The target is the antitoxin of a RelE/RelB toxin-antitoxin system from Thermoactinomycetaceae.

Target sequence: MLMQPALSTDVRKNWSEFFDMVVRGKPQAVQRNRDLAMFIALPHMREILKRYRFTLEIIQEDDGSFTGELQEVDLMWNTDSIDQLKKILAQDLMEYARNYMEEFNLHFHSPNRRDHFPYVLHVLIHDNLVDIVKLIDGDLERT

Starting nanobody, numbered sequentially along its chain: QVQLQESGGGLVQPGGSLRLSCAASGTTLSNRENGWYRQAPGKERELVASIFPRAGPAYAESVEGRFTISRDNVKNTLYLQMNSLKPEDTAMYYCRDWSSDSWGQGTQVTVSS

Modelled complex:
Amino acid sequence: MLMQPALSTDVRKNWSEFFDMVVRGKPQAVQRNRDLAMFIALPHMREILKRYRFTLEIIQEDDGSFTGELQEVDLMWNTDSIDQLKKILAQDLMEYARNYMEEFNLHFHSPNRRDHFPYVLHVLIHDNLVDIVKLIDGDLERT
Amino acid sequence: QVQLQESGGGLVQPGGSLRLSCAASGTTLSNRENGWYRQAPGKERELVASIFPRAGPAYAESVEGRFTISRDNVKNTLYLQMNSLKPEDTAMYYCRDWSSDSWGQGTQVTVSS
């Protein structure tokens, strides 16, 4: 590893100094035996994750209802009320992100779910539904 | 008002097969992630299979290649085809709809020689 890790015993002895280095300085690697982990301040994580956004595509169905789909995570919703479509999809996205982490081993180790992880993590570092709606790009009237 | 009802469990010999069904009402399964969990006595529930609207299914390593999750959107029913059953597959099996955070009552699968 090109980044020099700190030993876990040294981090434990000097936790306050280490945490301050991460938050006010830079990302740090930590090693315990053969295991490596990284500590990254939330602002730096936001910078890494900022490109992971959702693309909404909308189709009007033969019965006049609307189907919206988030392309990056394959979530979809059908509704008669197009005005609520982004909000409903954002709610489903928050639930999926929570479920992904609740069942991380199954989702992350599945070939068709692994690529969802940075999107899932980007959702989870936000505080509320309004913030998640802002991650969804697309015109509600676009075909 | 959401109801999920599992069926299709039973007693089967090792190497046998069962097909579980989960009929849903009050929710539409086709638009969201759904899954099958199992719980053996004295153990925590574990997710064994999940399915998305368009993405392919995902499986726990312990059942991959033996179990197949599927969904019939017309019948609003989730299925689990279980082949090559082993004694360690013995458990109560539950379907779950994450969107409504709903569970069924479960169906017992017992694999015994």

Nothing here is measured in a lab: every structure and every outcome is a computed prediction.

Q: Binder R32, in CDR1, rests against target W77. What does R32H do?

A: It is predicted to be neutral, and R32 stays. Histidine keeps no lasting contact with the target, which suggests that the arginine's packing contributes little at this stage.

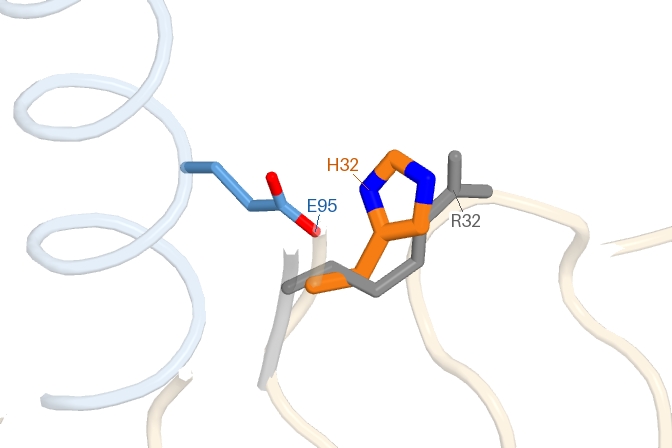
R32H near target E95, with the old binder overlaid on the new pose, the old side chain gray, the new one orange and the target blue. Only one of the repeated predictions is pictured each time, with dashes for its possible hydrogen bonds; the text goes by what most predictions agree on, which may be fewer bonds.

Q: Binder S50, in CDR2, hydrogen-bonds to target R113. How does S50R fare?

A: The mutation is predicted to be strongly deleterious. The variant cannot be placed reliably on the target, plausibly because a long, positive side chain crowds and repels R113.

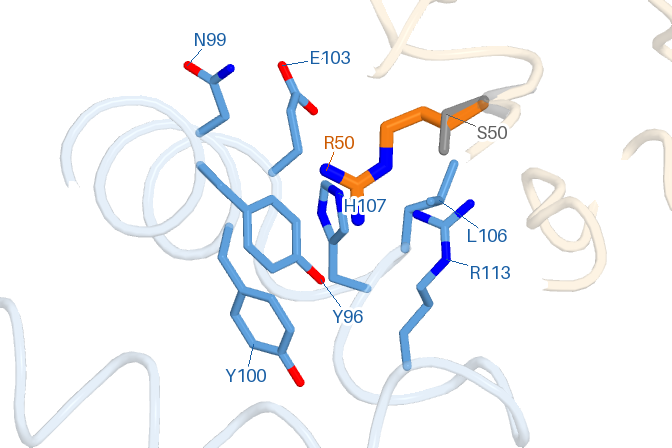
S50R overlaid on the earlier pose, near target E103, H107 and R113.

Q: Binder W98, in CDR3, lies against target N99 and hydrogen-bonds to it. What about W98T?

A: It is predicted to be deleterious, and the binding mode becomes uncertain. Threonine is probably too short to cover the surface that the indole ring reaches.

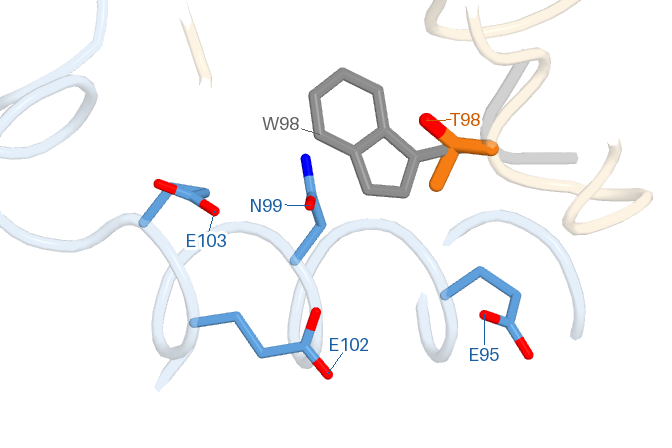
W98T beside target E95, N99, E102 and E103.

Q: What if R32W puts an aromatic ring where the binder's arginine meets target W77?

A: A deleterious effect is predicted, with no dependable pose. A bulky, rigid ring may fit this spot less easily than a flexible arginine.

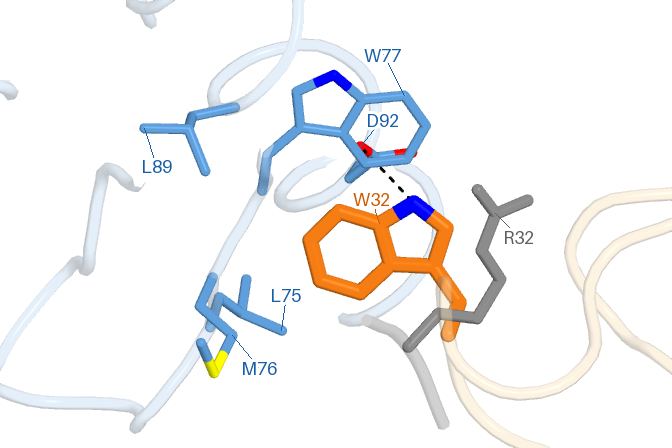
R32W near target M76, W77 and D92.

Q: Binder F52, in CDR2, sits against target Y96, R113 and H116. What follows from F52W?

A: It is predicted to be strongly beneficial and enters the working design. W52 packs against target L75 and Y96 and hydrogen-bonds to the backbone of V73. Binder E33 gains a hydrogen bond to target N99, while binder P53 and R54 stop packing against target M76 and E69, respectively. The indole likely helps by offering a broader surface and an NH donor that phenylalanine lacks.

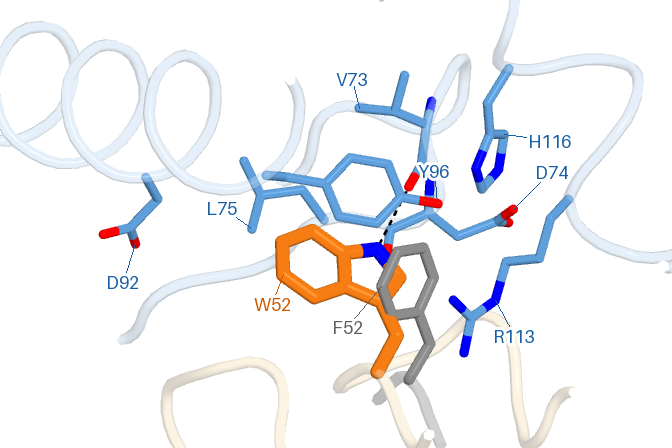
F52W among target V73, L75, Y96, R113 and H116.

Q: Binder E33, in CDR1, forms a salt bridge with target R113, hydrogen-bonds to N99 and H107, and touches Y96. What does E33T do?

A: The prediction is strongly deleterious, with no clear docking arrangement. Short, uncharged threonine presumably cannot sustain this polar network.

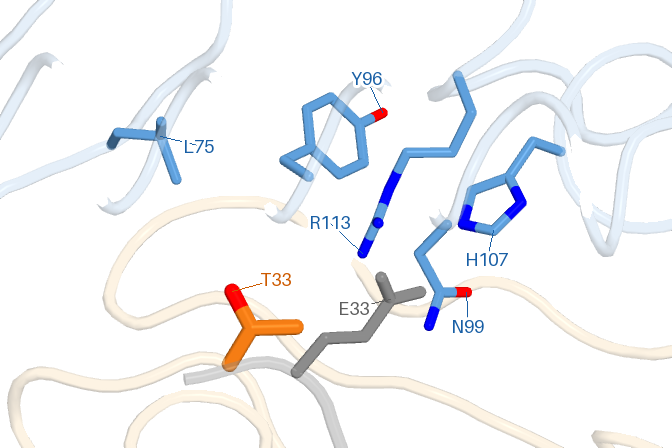
E33T with target Y96, N99, H107 and R113.

Q: E33S+W52Y changes the same glutamate along with the binder ring that meets target V73, L75 and Y96. What happens?

A: Together they are predicted to be strongly deleterious, and no trustworthy pose emerges. Losing the carboxylate could be enough to explain this, so the tyrosine's own effect is unknown.

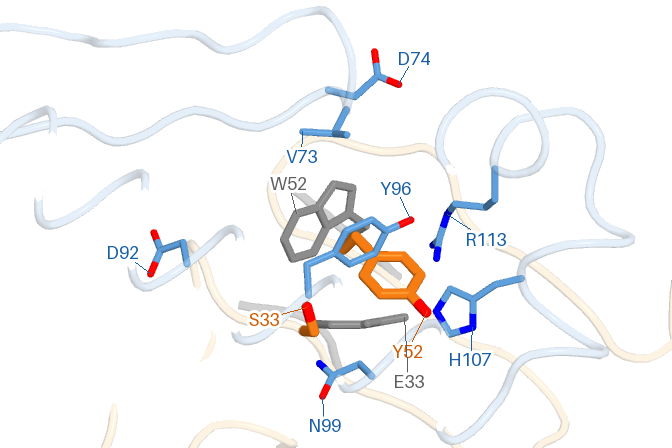
E33S+W52Y overlaid on the earlier pose, near target V73, Y96, H107 and R113.

Q: In CDR2, binder A58 packs against target L106 and R113, while binder Y59 only grazes target L106 and S110. How does A58T+Y59L fare?

A: This pair is predicted to be strongly deleterious. The complex is too uncertain to read contacts from. Threonine may crowd the alanine's site, but the trial does not separate the mutations.

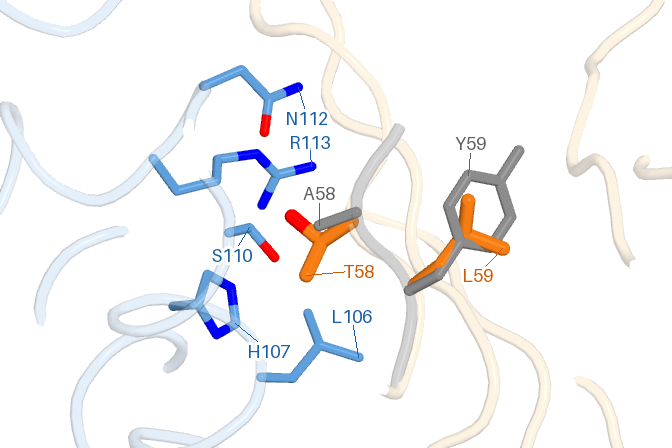
A58T+Y59L overlaid on the earlier pose, near target L106, S110 and R113.

Q: What does binder A58V do alone, beside target L106 and R113?

A: It is predicted to be strongly deleterious, leaving the binder without a settled placement. Valine is still nonpolar, so its extra bulk and branching are the likely problem.

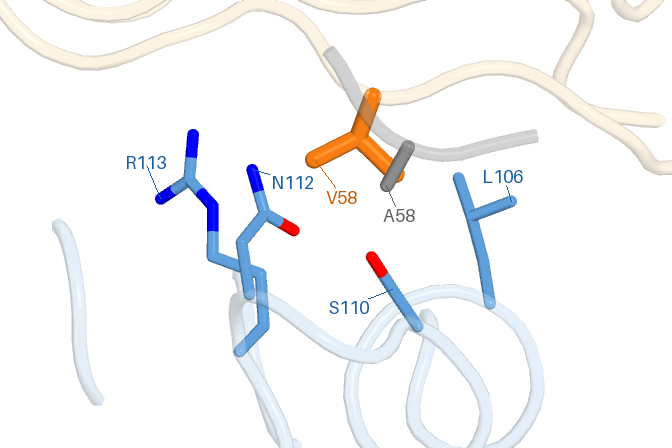
A58V next to target L106, S110, N112 and R113.

Q: Binder N31, in CDR1, leans on target W77, and binder A58 on target L106 and R113. What comes of N31R+A58W?

A: A strongly deleterious effect is predicted, without a reliable pose. Tryptophan probably overfills the space at position 58, and the contribution of N31R cannot be separated out.

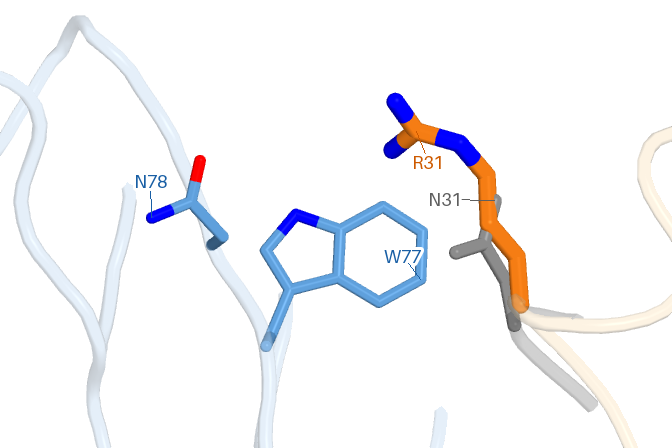
N31R overlaid on the earlier pose, beside target W77 and N78.

Q: Binder A55, in CDR2, touches target D74, and binder S99, in CDR3, makes a backbone hydrogen bond to target E95. What about A55M+S99T?

A: The pair is predicted to be beneficial, and both join the working design. M55 reaches target L75, Y96, R113 and H116 and makes a backbone hydrogen bond to N112. T99 keeps the backbone bond to E95 and adds a side-chain bond. Binder E33 loses its packing with target Y96, and binder S50 its backbone bond to target R113. Methionine may fill space that alanine leaves empty, and threonine may steady CDR3, but either could account for the gain.

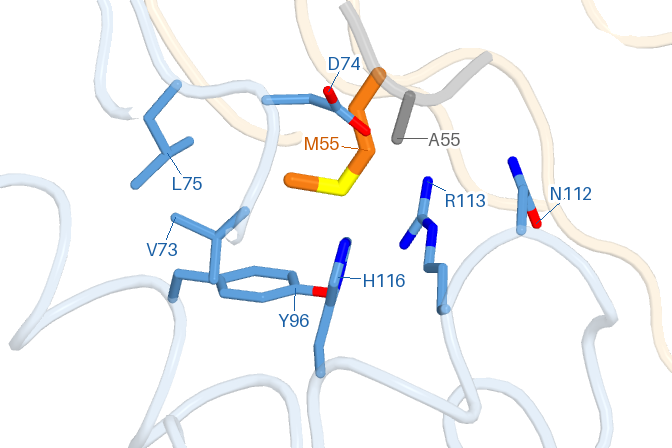
A55M among target D74, L75, Y96, R113 and H116.

Q: In the working design, binder R32 now forms salt bridges with target D92 and E95 and lies along E95. What does R32H do here?

A: This time it is predicted to be deleterious. H32 only brushes E95, and the backbone bond to target N112 passes from binder M55 to G56. The once neutral mutation probably costs more because there are now charge pairs to lose.

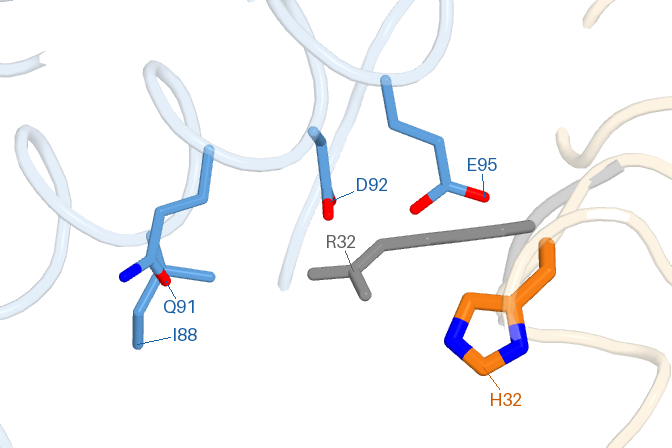
R32H near target Q91, D92 and E95.

Q: R32N+P53L replaces that salt-bridging arginine and binder P53, a CDR2 residue that skims target D74. What is the result?

A: It is predicted to be strongly deleterious. N32 holds no consistent contact, and L53 just reaches target M76. The lost salt bridges likely matter, and removing proline may also loosen the loop.

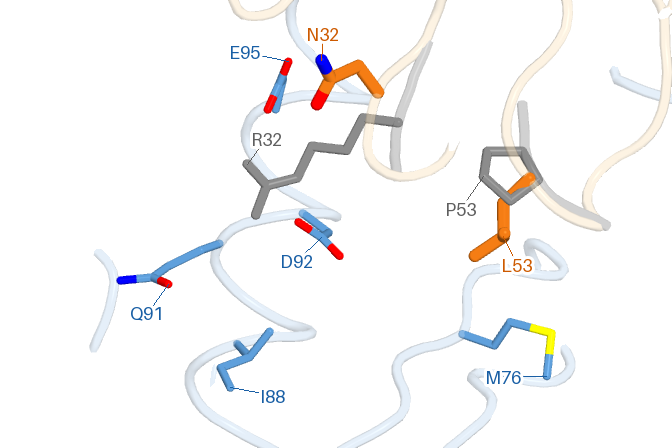
R32N+P53L with target M76, D92 and E95.

Q: Binder R54, in CDR2, now rests on target M76. How does R54Y fare?

A: A beneficial effect is predicted, and the working design takes it up. Y54 hydrogen-bonds to target E69 and packs against E69, D74 and M76. Binder M55 gains contact with target D74 but loses its backbone bond to N112. Tyrosine seems to suit these target strands, with a flat ring to cover them and a hydroxyl for the carboxylate.

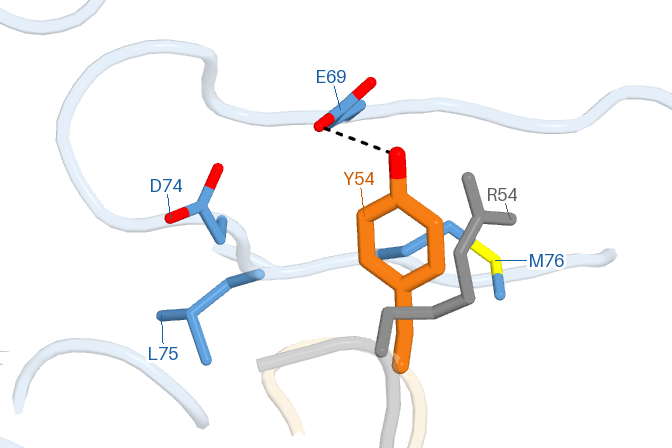
R54Y beside target E69, D74, L75 and M76.

Q: Binder E33 still bonds with target N99, H107 and R113. What happens when E33R reverses its charge?

A: The reversal is predicted to be strongly deleterious. R33 trades those partners for a salt bridge with target D92. Binder R32 loses its own bridge to D92 and its packing with E95, and binder N31 leaves target W77. New contacts from binder W52 to target N99 and binder G56 to target N112 apparently cannot make up for the broken network.

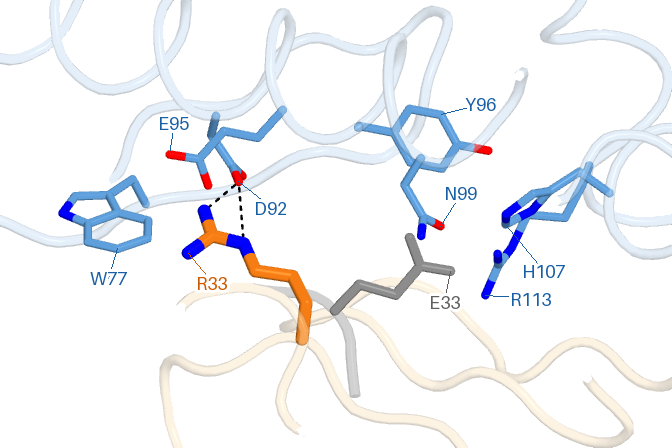
E33R among target D92, N99, H107 and R113.

Q: Binder P57, in CDR2, makes a backbone hydrogen bond to target N112. What does P57T do?

A: It is predicted to be deleterious. T57 keeps that bond, but binder Y54 loses its hold on target E69 and D74. Proline's rigidity may therefore help position other residues in the loop.

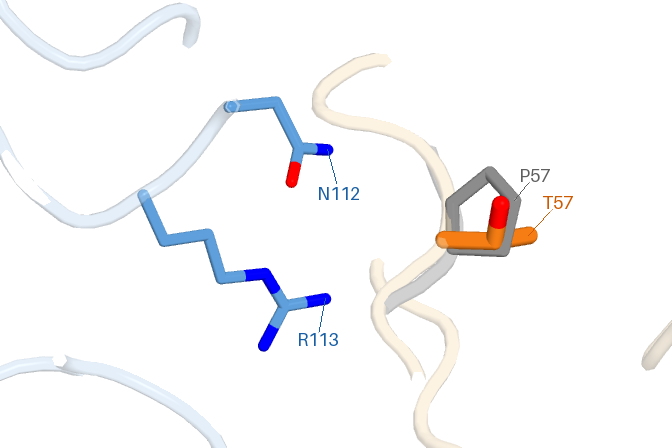
P57T next to target N112 and R113.

Q: Binder M55 lies among target D74, L75, Y96, R113 and H116. What about M55K?

A: Lysine is predicted to be strongly deleterious, and the pose becomes unreliable. Although similar in length to methionine, it would bring a positive charge into a partly nonpolar site beside R113, which is probably costly.

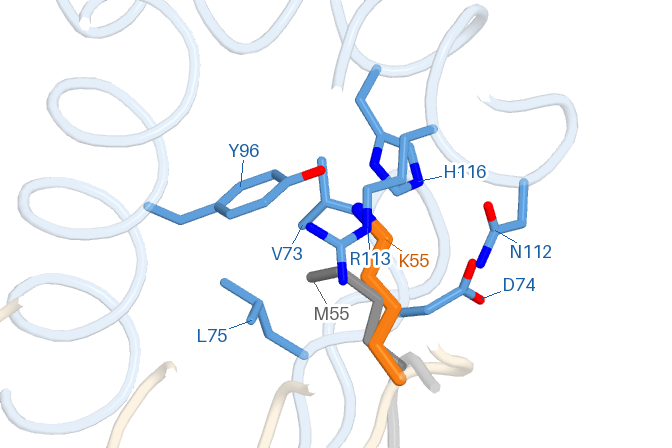
M55K overlaid on the earlier pose, among target L75, Y96, R113 and H116.

Q: E33D+Y59L shortens the binder's acid that meets target N99, H107 and R113, and replaces its tyrosine at the fringe of target L106 and S110. What follows?

A: The combination is predicted to be strongly deleterious. D33 retains only the hydrogen bond to N99, while L59 remains as peripheral as the tyrosine. This suggests that position 33 needs reach as well as charge, though Y59L is never tried alone and may share the cost.

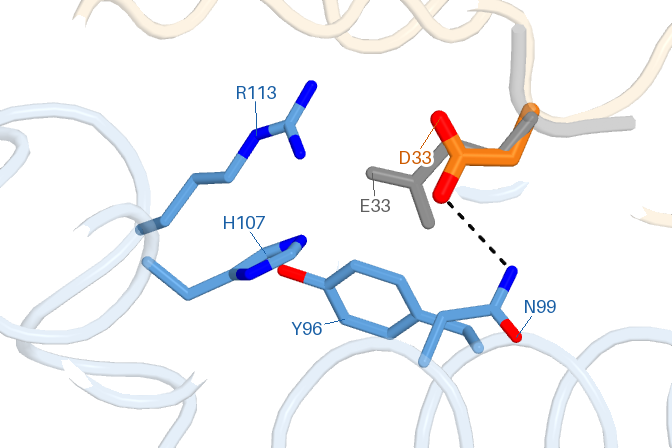
E33D with target Y96, N99, H107 and R113.

The best design overall carries F52W+R54Y+A55M+S99T. Together these mutations are predicted to be strongly beneficial relative to the start, and the interface is modelled with confidence.

Final sequence: QVQLQESGGGLVQPGGSLRLSCAASGTTLSNRENGWYRQAPGKERELVASIWPYMGPAYAESVEGRFTISRDNVKNTLYLQMNSLKPEDTAMYYCRDWTSDSWGQGTQVTVSS

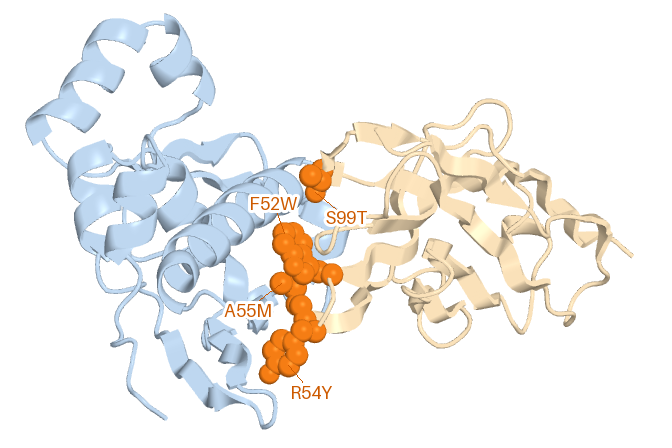
The whole final complex, with the target pale blue, the binder pale orange and the side chains of F52W+R54Y+A55M+S99T as orange spheres.

Against this target, the predictions favor large, uncharged side chains at the center of the binder's CDR2: tryptophan at 52 against target L75 and Y96, tyrosine at 54 over target E69, D74 and M76, and methionine at 55 beside target Y96, R113 and H116. Around them they favor a small serine at 50 and alanine at 58, both facing target R113, and proline at 57.

They also favor matched charges, with binder E33 reaching target R113, N99 and H107, and binder R32 pairing with target D92 and E95. In CDR3, the broad ring of W98 covers target N99, and T99 hydrogen-bonds to target E95, though its separate value is unknown. The same uncertainty applies to binder N31 on target W77, binder R96 on target E102, and framework Y37 and L47 around target E103.

The predictions argue against shortening or reversing the acid at binder position 33, adding bulk at 58, placing positive charge at 50 or 55, shrinking W98, and giving up P57 or a salt-bridged R32.